User: The target is an Hpt domain-containing protein from Tateyamaria, possibly just one domain of it, and the binder is a nanobody.

Target sequence: MAIDHDALKKLLDIVGGDPEDLAEFIEDFIEIAPNLVAEMRDGSSAADWEKVRIAAHTLKSNAKDLGAPDLSELSKALEDQCKTGNTAESVVLIDQIAAQTTAATAGLSEIDPATL

Starting nanobody: QVQLVESGGGSVQAGGSLRLSCAASGTISIIKAMGWFRQAPGKEREGVAALIVSDGKTYYADSVKGRFTVSLDNAKNTVYLQMNSLKPEDTALYYCAARLMRSANPLKPDNADYWGQGTQVTVSA

Backbone model:
């Protein structure tokens, strides 16, 4: 899965052009995103759909800005399921999100912000 | 869970100053960034200022640079927005927001995870 480099270039401009700031945002995502998937699994297992919704919301918005739109769209779908109570398929969707999170963090770890 | 309570809004003449406060409570250790957003009638909510908790870095919308200052009092878990040289176009409902990530775009409303209820700022000509 390819990271959208144009999104990263846009983000770099927004944060003032400093590659170290972008690197820190990427590092935060790589560190935190797997924990958000764990929160989704824990919340789903406990029927705590507010916990799942917050984790999905966080992943959705940050994945989009960091160039992982497919992960963002899956996360949005889970957030919407939590909002509407239509959560019967949430385990399948969480598994898809976990796989895309692994792919996105791997792709982001290959990015050198200084060469964008 | 995080709760955010804004205060300090009000009415002021153009050129005046106001200081907004946002007290955070609950599980505040998970917060990585805090910020201020505003929404004028009929407009979309927009980012005004944001602060990264760990290192104090700040980001400002172009429209408020040099006039507004965001700051954090860690002992009180309170973020402030000092607004100087206010203009009628600054009139809006001002919201405090908190974020669980340092965030890719600190001024984007979609990146906020928790919101306060808002405090009204009205600037008359």
């Amino acid at each position: 899965m390819a990271i959208d480099h144009d999104a990263l270039k846009k983000l770099l401009d927004i944060v003032g052009g400093d590659p170290e700031d972008l690197a820190e945002f990427i590092e935060d995502f790589i560190e935190i995103a797997p924990n958000l998937v764990a929160e989704m699994r824990d919340g789903s297992s406990a029927a705590d759909w507010e916990k799942v919704r917050i984790a999905a919301h966080t992943l959705k918005s940050n994945a989009k800005d960091l160039g992982a739109p497919d992960l963002s769209e899956l996360s949005k779908a889970l957030e919407d399921q939590c909002k509407t109570g239509n959560t019967a398929e949430s385990v399948v969707l969480i598994d898809q999100i976990a796989a895309q999170t692994t792919a996105a963090t791997a792709g982001l770890s290959e990015i050198d912000p200084a060469t964008l | 869970q995080v709760q955010l309570v804004e205060s300090g809004g009000g009415s002021v003449q153009a050129g005046g100053s106001l200081r907004l406060s946002c007290a955070a409570s609950g599980t505040i250790s998970i917060i990585k960034a805090m910020g201020w957003f505003r929404q004028a009638p009929g407009k979309e909510r927009e980012g005004v200022a944001a602060l990264i908790v760990s290192d104090g870095k700040t980001y400002y919308a172009d429209s408020v640079k040099g006039r507004f200052t965001v700051s954090l009092d860690n002992a009180k878990n309170t973020v402030y927005l000092q607004m100087n040289s206010l203009k009628p176009e600054d009139t809006a409902l001002y919201y405090c927001a908190a974020r669980l990530m340092r965030s890719a775009n600190p001024l984007k409303p979609d990146n906020a995870d928790y919101w306060g209820q808002g405090t009204q700022v009205t600037v008359s000509a």

Where do they meet?

Model: The site lies on the target's helices, where hydrophobic residues such as Leu11, Phe25, Phe29 and Ile32 sit among acidic Asp21, Glu24, Asp28 and Asp65 and polar His57, Thr58, Ser61 and Asn62. The nanobody's CDR3 loop makes most of the contacts, with help from CDR2. Numbering is sequential along each chain, not by an antibody scheme. All structures and binding outcomes here are predictions, with no affinity measurements behind them.

User: What does Lys57His do to the starting nanobody?

Model: Predicted affinity decreases. Lys57 in CDR2 forms a salt bridge with target Asp21, and the mutant cannot be placed reliably. Histidine is shorter and mostly neutral, so it probably cannot replace that pairing. The start remains the running best.

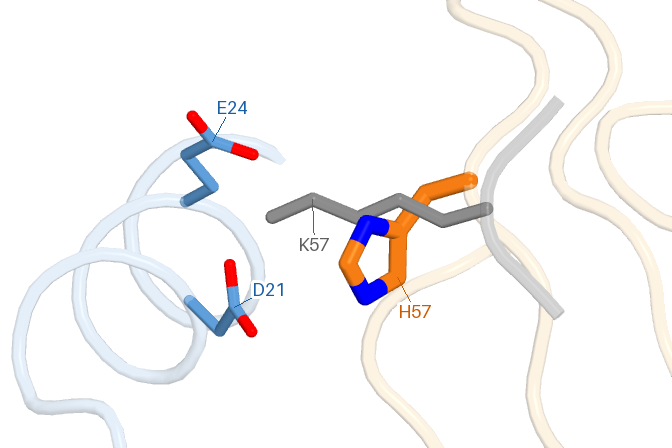
Lys57His near target Asp21 and Glu24, with the old side chain gray, the new one orange and target residues blue. In every panel, a dashed line is a polar contact in that particular model; the text counts only contacts that most of the models share.

User: How about Lys57Asn, Arg102Asn, Asn111Tyr and Asp113Tyr together?

Model: This design is expected to be a much weaker binder. It removes the salt bridges from Lys57 and Arg102 to target Asp21 and Glu24, and replaces Asn111 and Asp113, which hydrogen-bond to target Asp65 and Thr58. No dependable pose emerges, and the blame cannot be assigned to one mutation.

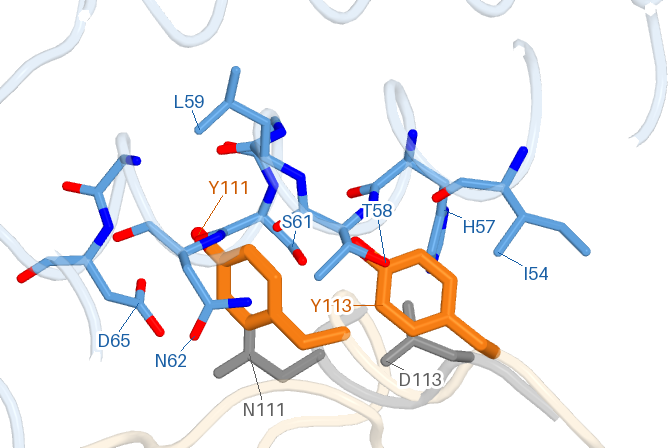
Asn111Tyr and Asp113Tyr laid onto the earlier pose, near target His57, Thr58, Ser61 and Asp65.

User: And Ser103Thr with Tyr114Glu?

Model: The modelled interaction gets weaker. In CDR3, Ser103 only grazes target Phe25 and Asn62, while Tyr114 rests against target Ile54. The new contacts are uncertain, but glutamate seems a poor partner for a hydrophobic isoleucine.

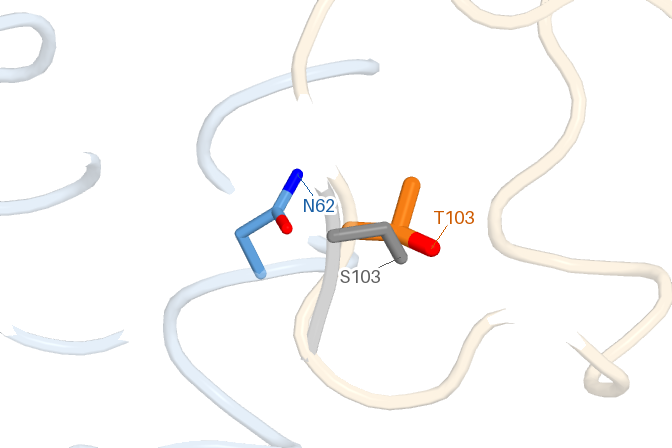
Ser103Thr beside target Asn62.

User: What about Lys108Tyr alone?

Model: It is expected to be a weaker binder. Lys108 in CDR3 pairs with the charge of target Asp65, which neutral tyrosine cannot do. That is the likely cost, although the mutant's placement is unresolved.

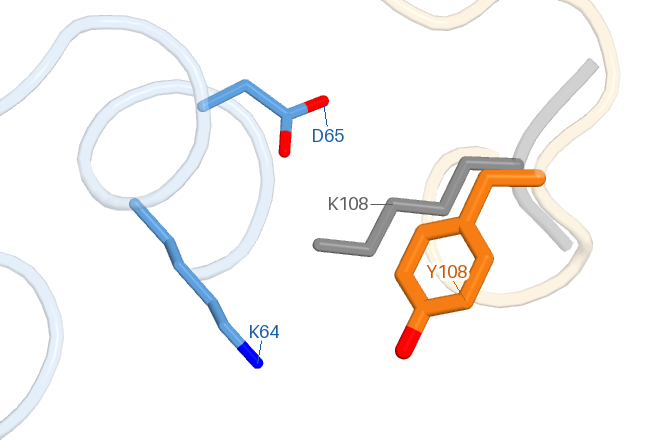
Lys108Tyr near target Lys64 and Asp65.

User: What happens with Tyr59Ser, Leu100Tyr, Arg102Val and Tyr114Met?

Model: Predicted affinity decreases sharply. Tyr59 and Leu100 start with marginal contacts, but Arg102 lies along target Glu24, Phe25 and Asp28, and Tyr114 covers target Ile54. Disturbing those contacts may hurt, though without a trustworthy model of this complex the cause stays open.

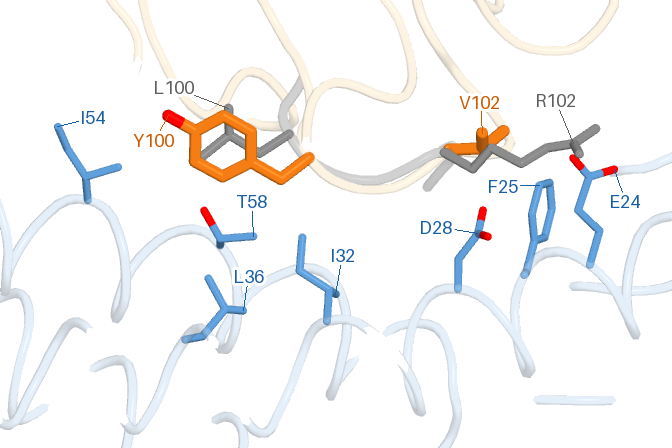
Arg102Val and Leu100Tyr with target Glu24, Phe25, Asp28, Ile32 and Ile54.

User: And Arg102Ile, Ala104Pro, Asp110Glu and Asn111Tyr?

Model: Predicted affinity is about the same, so the start is still the running best. Ile102 gives up the salt bridge to target Glu24 but gains a backbone hydrogen bond to target Asp28. Pro104 keeps target Leu11 and trades target Asp65 and Leu66 for Phe25. Glu110 preserves the backbone bonds to target His57 and Ser61, while Tyr111 keeps the bond to target Asp65 and adds packing there and against Ser61. Gains and losses may cancel.

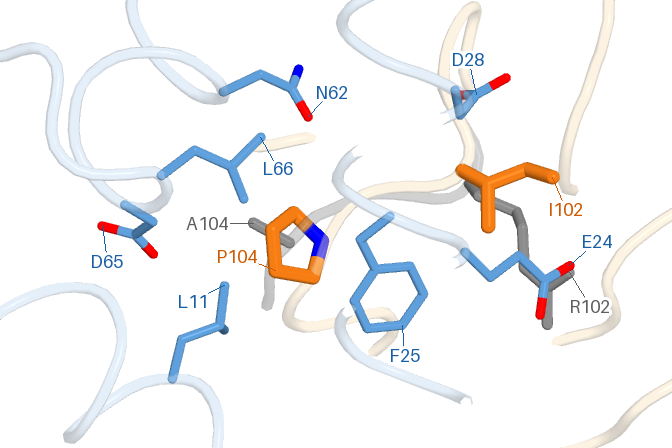
Ala104Pro and Arg102Ile with target Leu11, Glu24, Phe25 and Asp28.

User: What do Ala104Trp and Asn105Phe do?

Model: The modelled interaction gets much weaker. Ala104 sits against target Leu11, Asp65 and Leu66, and Asn105 against target Ile14. Two large rings may not fit there, but the new arrangement is too uncertain to confirm that.

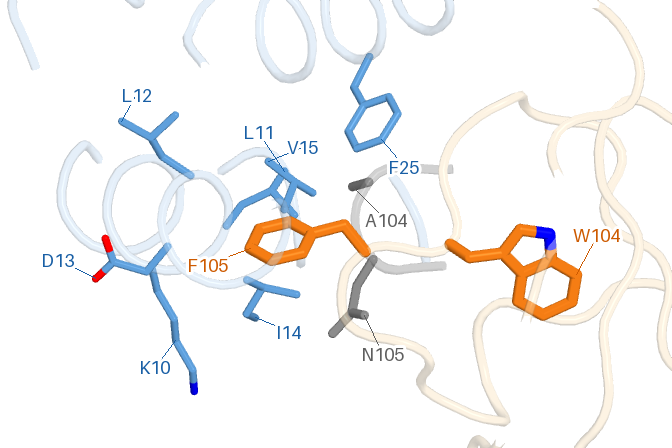
Ala104Trp and Asn105Phe laid onto the earlier pose, near target Leu11, Ile14, Val15 and Phe25.

User: How does Asp55His fare?

Model: Predicted affinity increases, making this the running best. Asp55 in CDR2 holds a negative charge close to target Glu24, whereas histidine hydrogen-bonds to it, apparently turning repulsion into attraction. Elsewhere, binder Lys57 and Tyr59 settle against target Asp21 and Val15, and Arg102 gains a salt bridge to target Asp28.

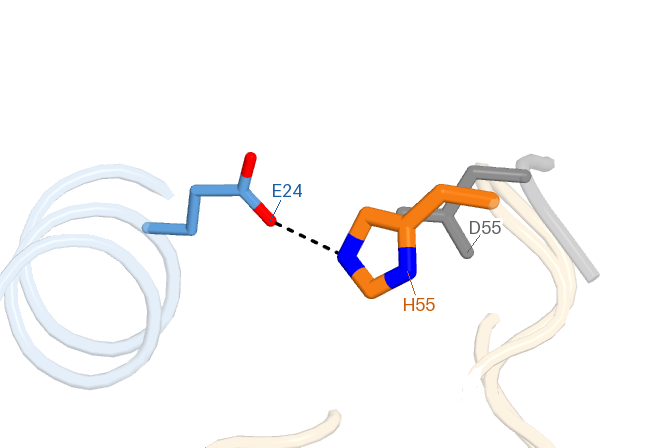
Asp55His beside target Glu24.

User: On that design, what about Ser54His, Tyr59Phe, Ser103Gly and Asn111Ser?

Model: The result is expected to be a far weaker binder. Position 54 stays peripheral, but Phe59 leaves target Val15. Ser103 hydrogen-bonds to target Asn62 and the backbone of Phe25, both of which glycine merely brushes. Ser111 loses the bond to target Asp65, and binder Arg102 loosens its hold on target Asp28. A new contact between Leu100 and target Thr58 seems too little to compensate.

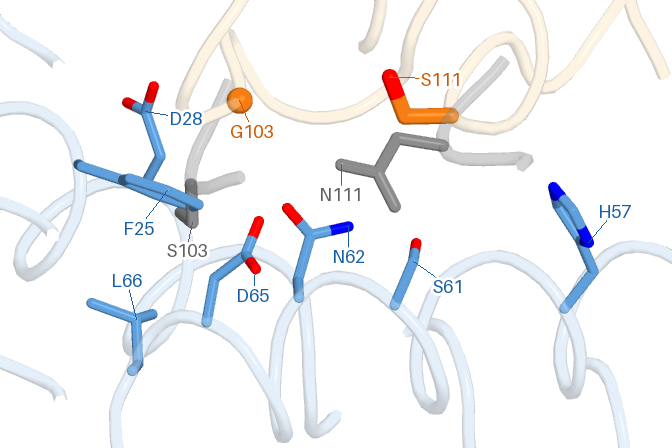
Ser103Gly and Asn111Ser with target Phe25, His57, Ser61, Asn62 and Asp65.

User: And Arg102Pro with Asn111Tyr?

Model: The modelled interaction gets stronger, and both join His55 in the running best. Pro102 still touches target Asp28 but gives up arginine's salt bridges and backbone hydrogen bond, and binder Tyr59 and Ser103 also lose contacts. Tyr111 retains the contact with target Ser61 and the bond to Asp65, and now lies against that aspartate too. The ring's packing, or proline's stiffening of the loop, may outweigh the losses, but neither mutation is isolated.

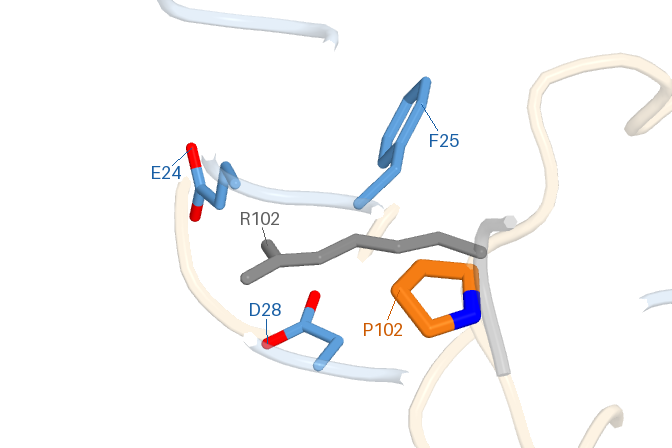
Arg102Pro with target Glu24, Phe25 and Asp28.

User: What comes of adding Lys32Arg, Lys57Arg, Arg99Phe and Ala104Pro?

Model: This design is expected to be a stronger binder, and all four carry forward. Arg57 bridges to both target Asp21 and Glu24, where lysine reaches only Asp21. Pro104 nestles against target Leu11, Val15 and Phe25, which alanine only skims in the preceding design. Position 32 in CDR1 stays against target Ile32, position 99 makes no lasting contact either way, and His55 gains a hydrogen bond to target Asp28. Positions 57 and 104 are plausible contributors, though the credit belongs to the set.

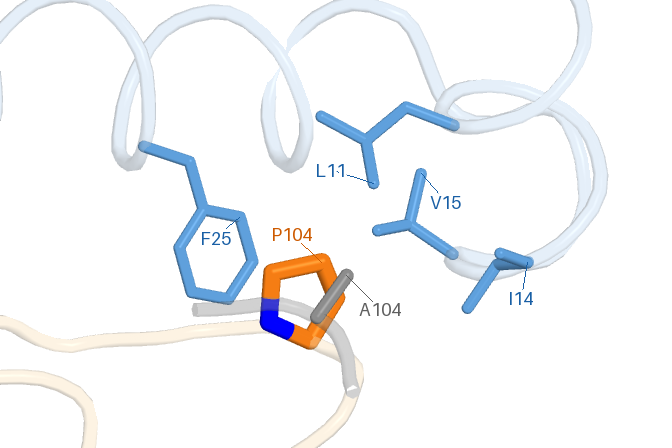
Ala104Pro with target Leu11, Ile14, Val15 and Phe25.

User: What does Asp110Arg do?

Model: The modelled interaction is essentially unchanged, so Asp110 stays. Arginine keeps the backbone bond to target His57, adds one to target Ser61 and forms a salt bridge with target Asp65. However, binder Tyr111 stops packing against that aspartate, so one contact may simply replace another.

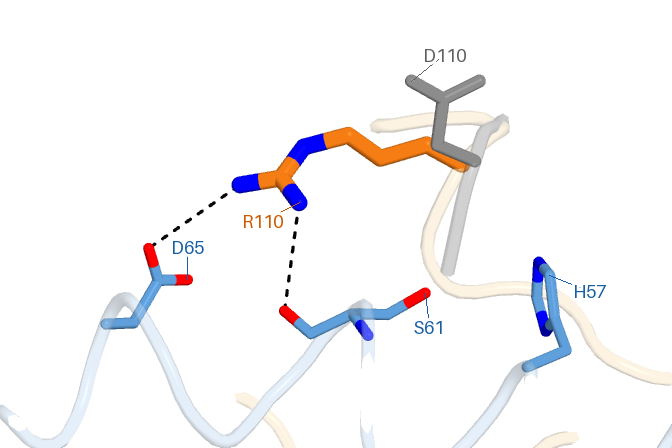
Asp110Arg with target His57, Ser61 and Asp65.

User: How about Arg32Val with Asn105Arg?

Model: Predicted affinity holds roughly level, and neither is kept. Arg105 exchanges a hydrogen bond with target Asp65 for a salt bridge and reaches target Ile14, while Val32 loses touch with target Ile32. The two effects may offset each other.

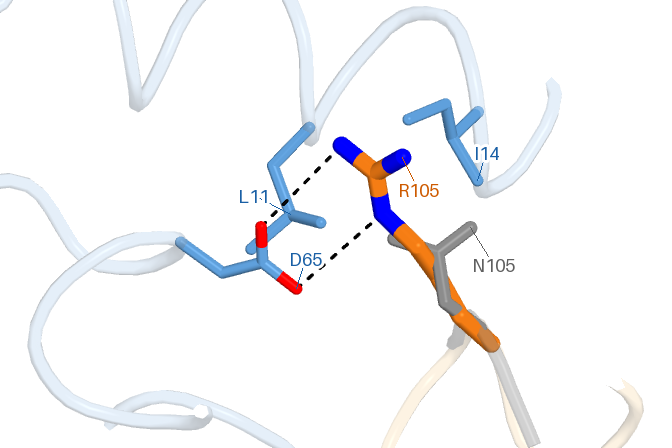
Asn105Arg with target Leu11, Ile14 and Asp65.

User: And Ser103Tyr?

Model: Predicted affinity decreases steeply. In the running best, serine makes only light contact with target Phe25 and Asn62. Tyrosine presses against target Ser61 and Asn62, and binder Met101 gains target Thr58. Those added contacts do not explain the loss, though the ring may be too bulky for this part of the loop.

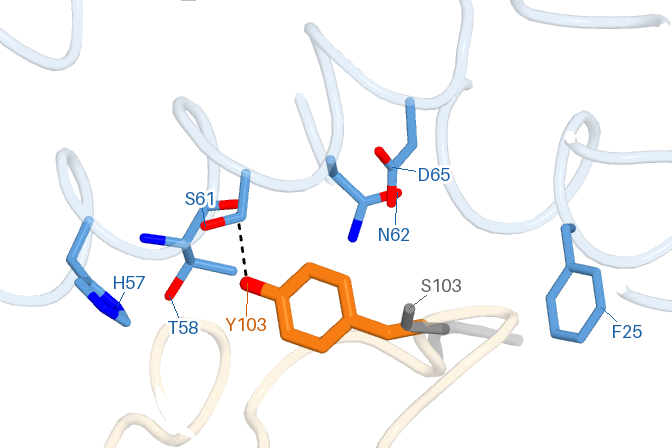
Ser103Tyr with target Phe25, Ser61 and Asn62.

User: What about Pro102Leu?

Model: It is expected to be a much weaker binder. Leucine keeps proline's contacts with target Phe25 and Asp28, adding target Glu24 and a backbone bond to Asp28. Binder Arg32 and Met101 also gain contacts. In CDR2, however, His55 loses its hold on target Glu24 and Asp28, and Arg57 its packing against target Asp21. Proline may maintain a shape that lets both loops engage.

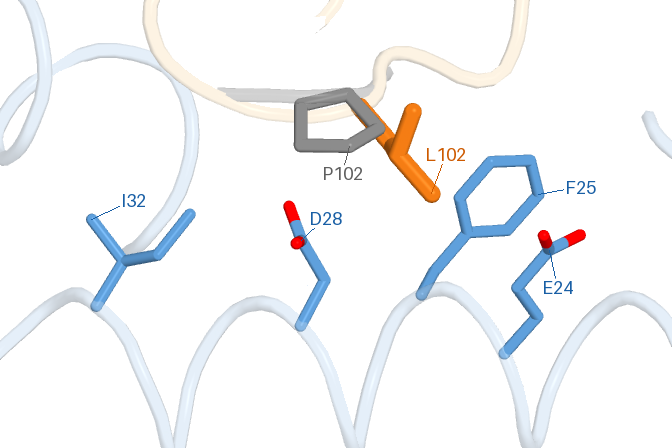
Pro102Leu with target Glu24, Phe25, Asp28 and Ile32.

User: How does Asp113His turn out?

Model: The modelled interaction gets far weaker. Asp113 in CDR3 hydrogen-bonds to target His57 and Thr58, and the mutant has no well-defined position on the target. A compact carboxylate probably suits those partners better than a ring does.

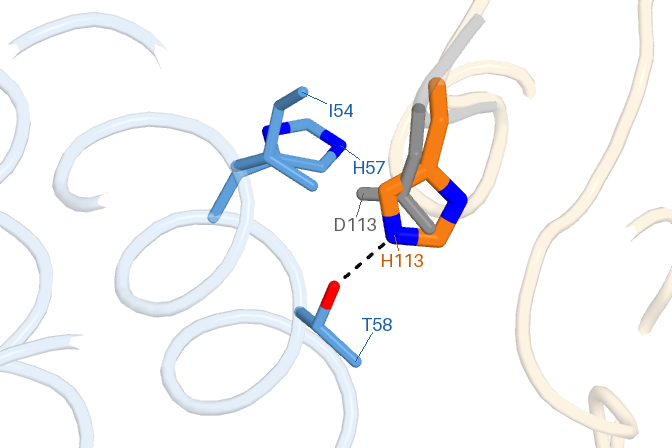
Asp113His with target Ile54, His57 and Thr58.

User: And Pro106Leu?

Model: Predicted affinity increases, and this becomes the running best. Neither residue at this CDR3 position consistently touches the target, but binder Arg57 now meets target Phe25, and Leu100 meets target Thr58. The benefit appears indirect, perhaps through a change in loop shape.

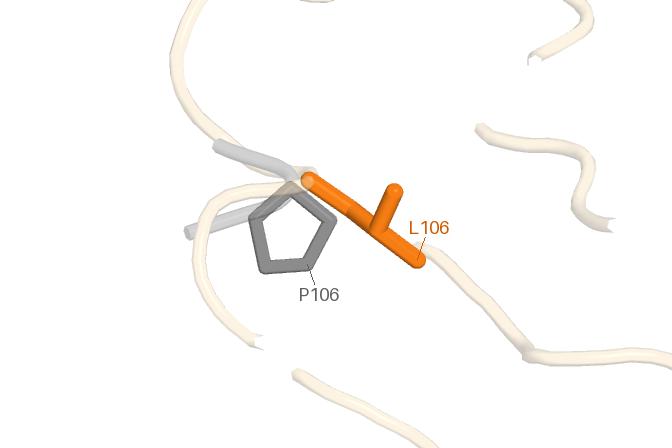
Pro106Leu, with no target residue close enough to be drawn.

User: Which design is best overall?

Model: That last one, which is expected to be a far stronger binder than the start and has a confidently modelled interface. It carries Lys32Arg, Asp55His, Lys57Arg, Arg99Phe, Arg102Pro, Ala104Pro, Pro106Leu and Asn111Tyr.

Final sequence: QVQLVESGGGSVQAGGSLRLSCAASGTISIIRAMGWFRQAPGKEREGVAALIVSHGRTYYADSVKGRFTVSLDNAKNTVYLQMNSLKPEDTALYYCAAFLMPSPNLLKPDYADYWGQGTQVTVSA

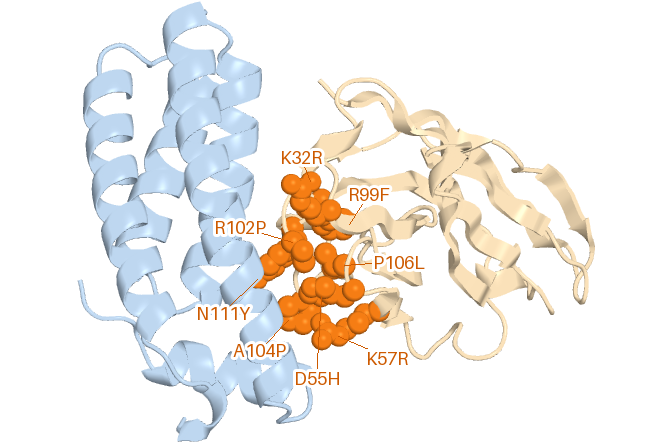
The final complex, with the target pale blue, the binder pale orange and side chains that differ from the start as orange spheres.

User: So what does this target want from a binder?

Model: In CDR2, the predictions favor complementing target Asp21, Glu24 and Asp28 with a non-acidic hydrogen-bonding residue at 55 and a long, positive side chain at 57.

CDR3 carries most of the interface. Met101 covers target Phe29 and Ile32, Pro102 meets target Phe25 and Asp28, and Pro104 fits the target's Leu11, Ile14, Val15 and Phe25 patch. On the polar side, the predictions favor Asp113 against target His57 and Thr58, and keeping Lys108. Asn105 and Tyr111 hydrogen-bond to target Asp65, and Tyr114 covers target Ile54. Away from direct contact, leucine is preferred to proline at 106.

The predictions argue against aspartate at 55, losing the positive charge at 57 or 108, leucine at 102, and rings at 103 or 113, as well as paired aromatics at 104 and 105. Extra contacts alone are no guarantee: the middle of CDR3 fares best with compact side chains that seem to preserve the fit of the surrounding loops.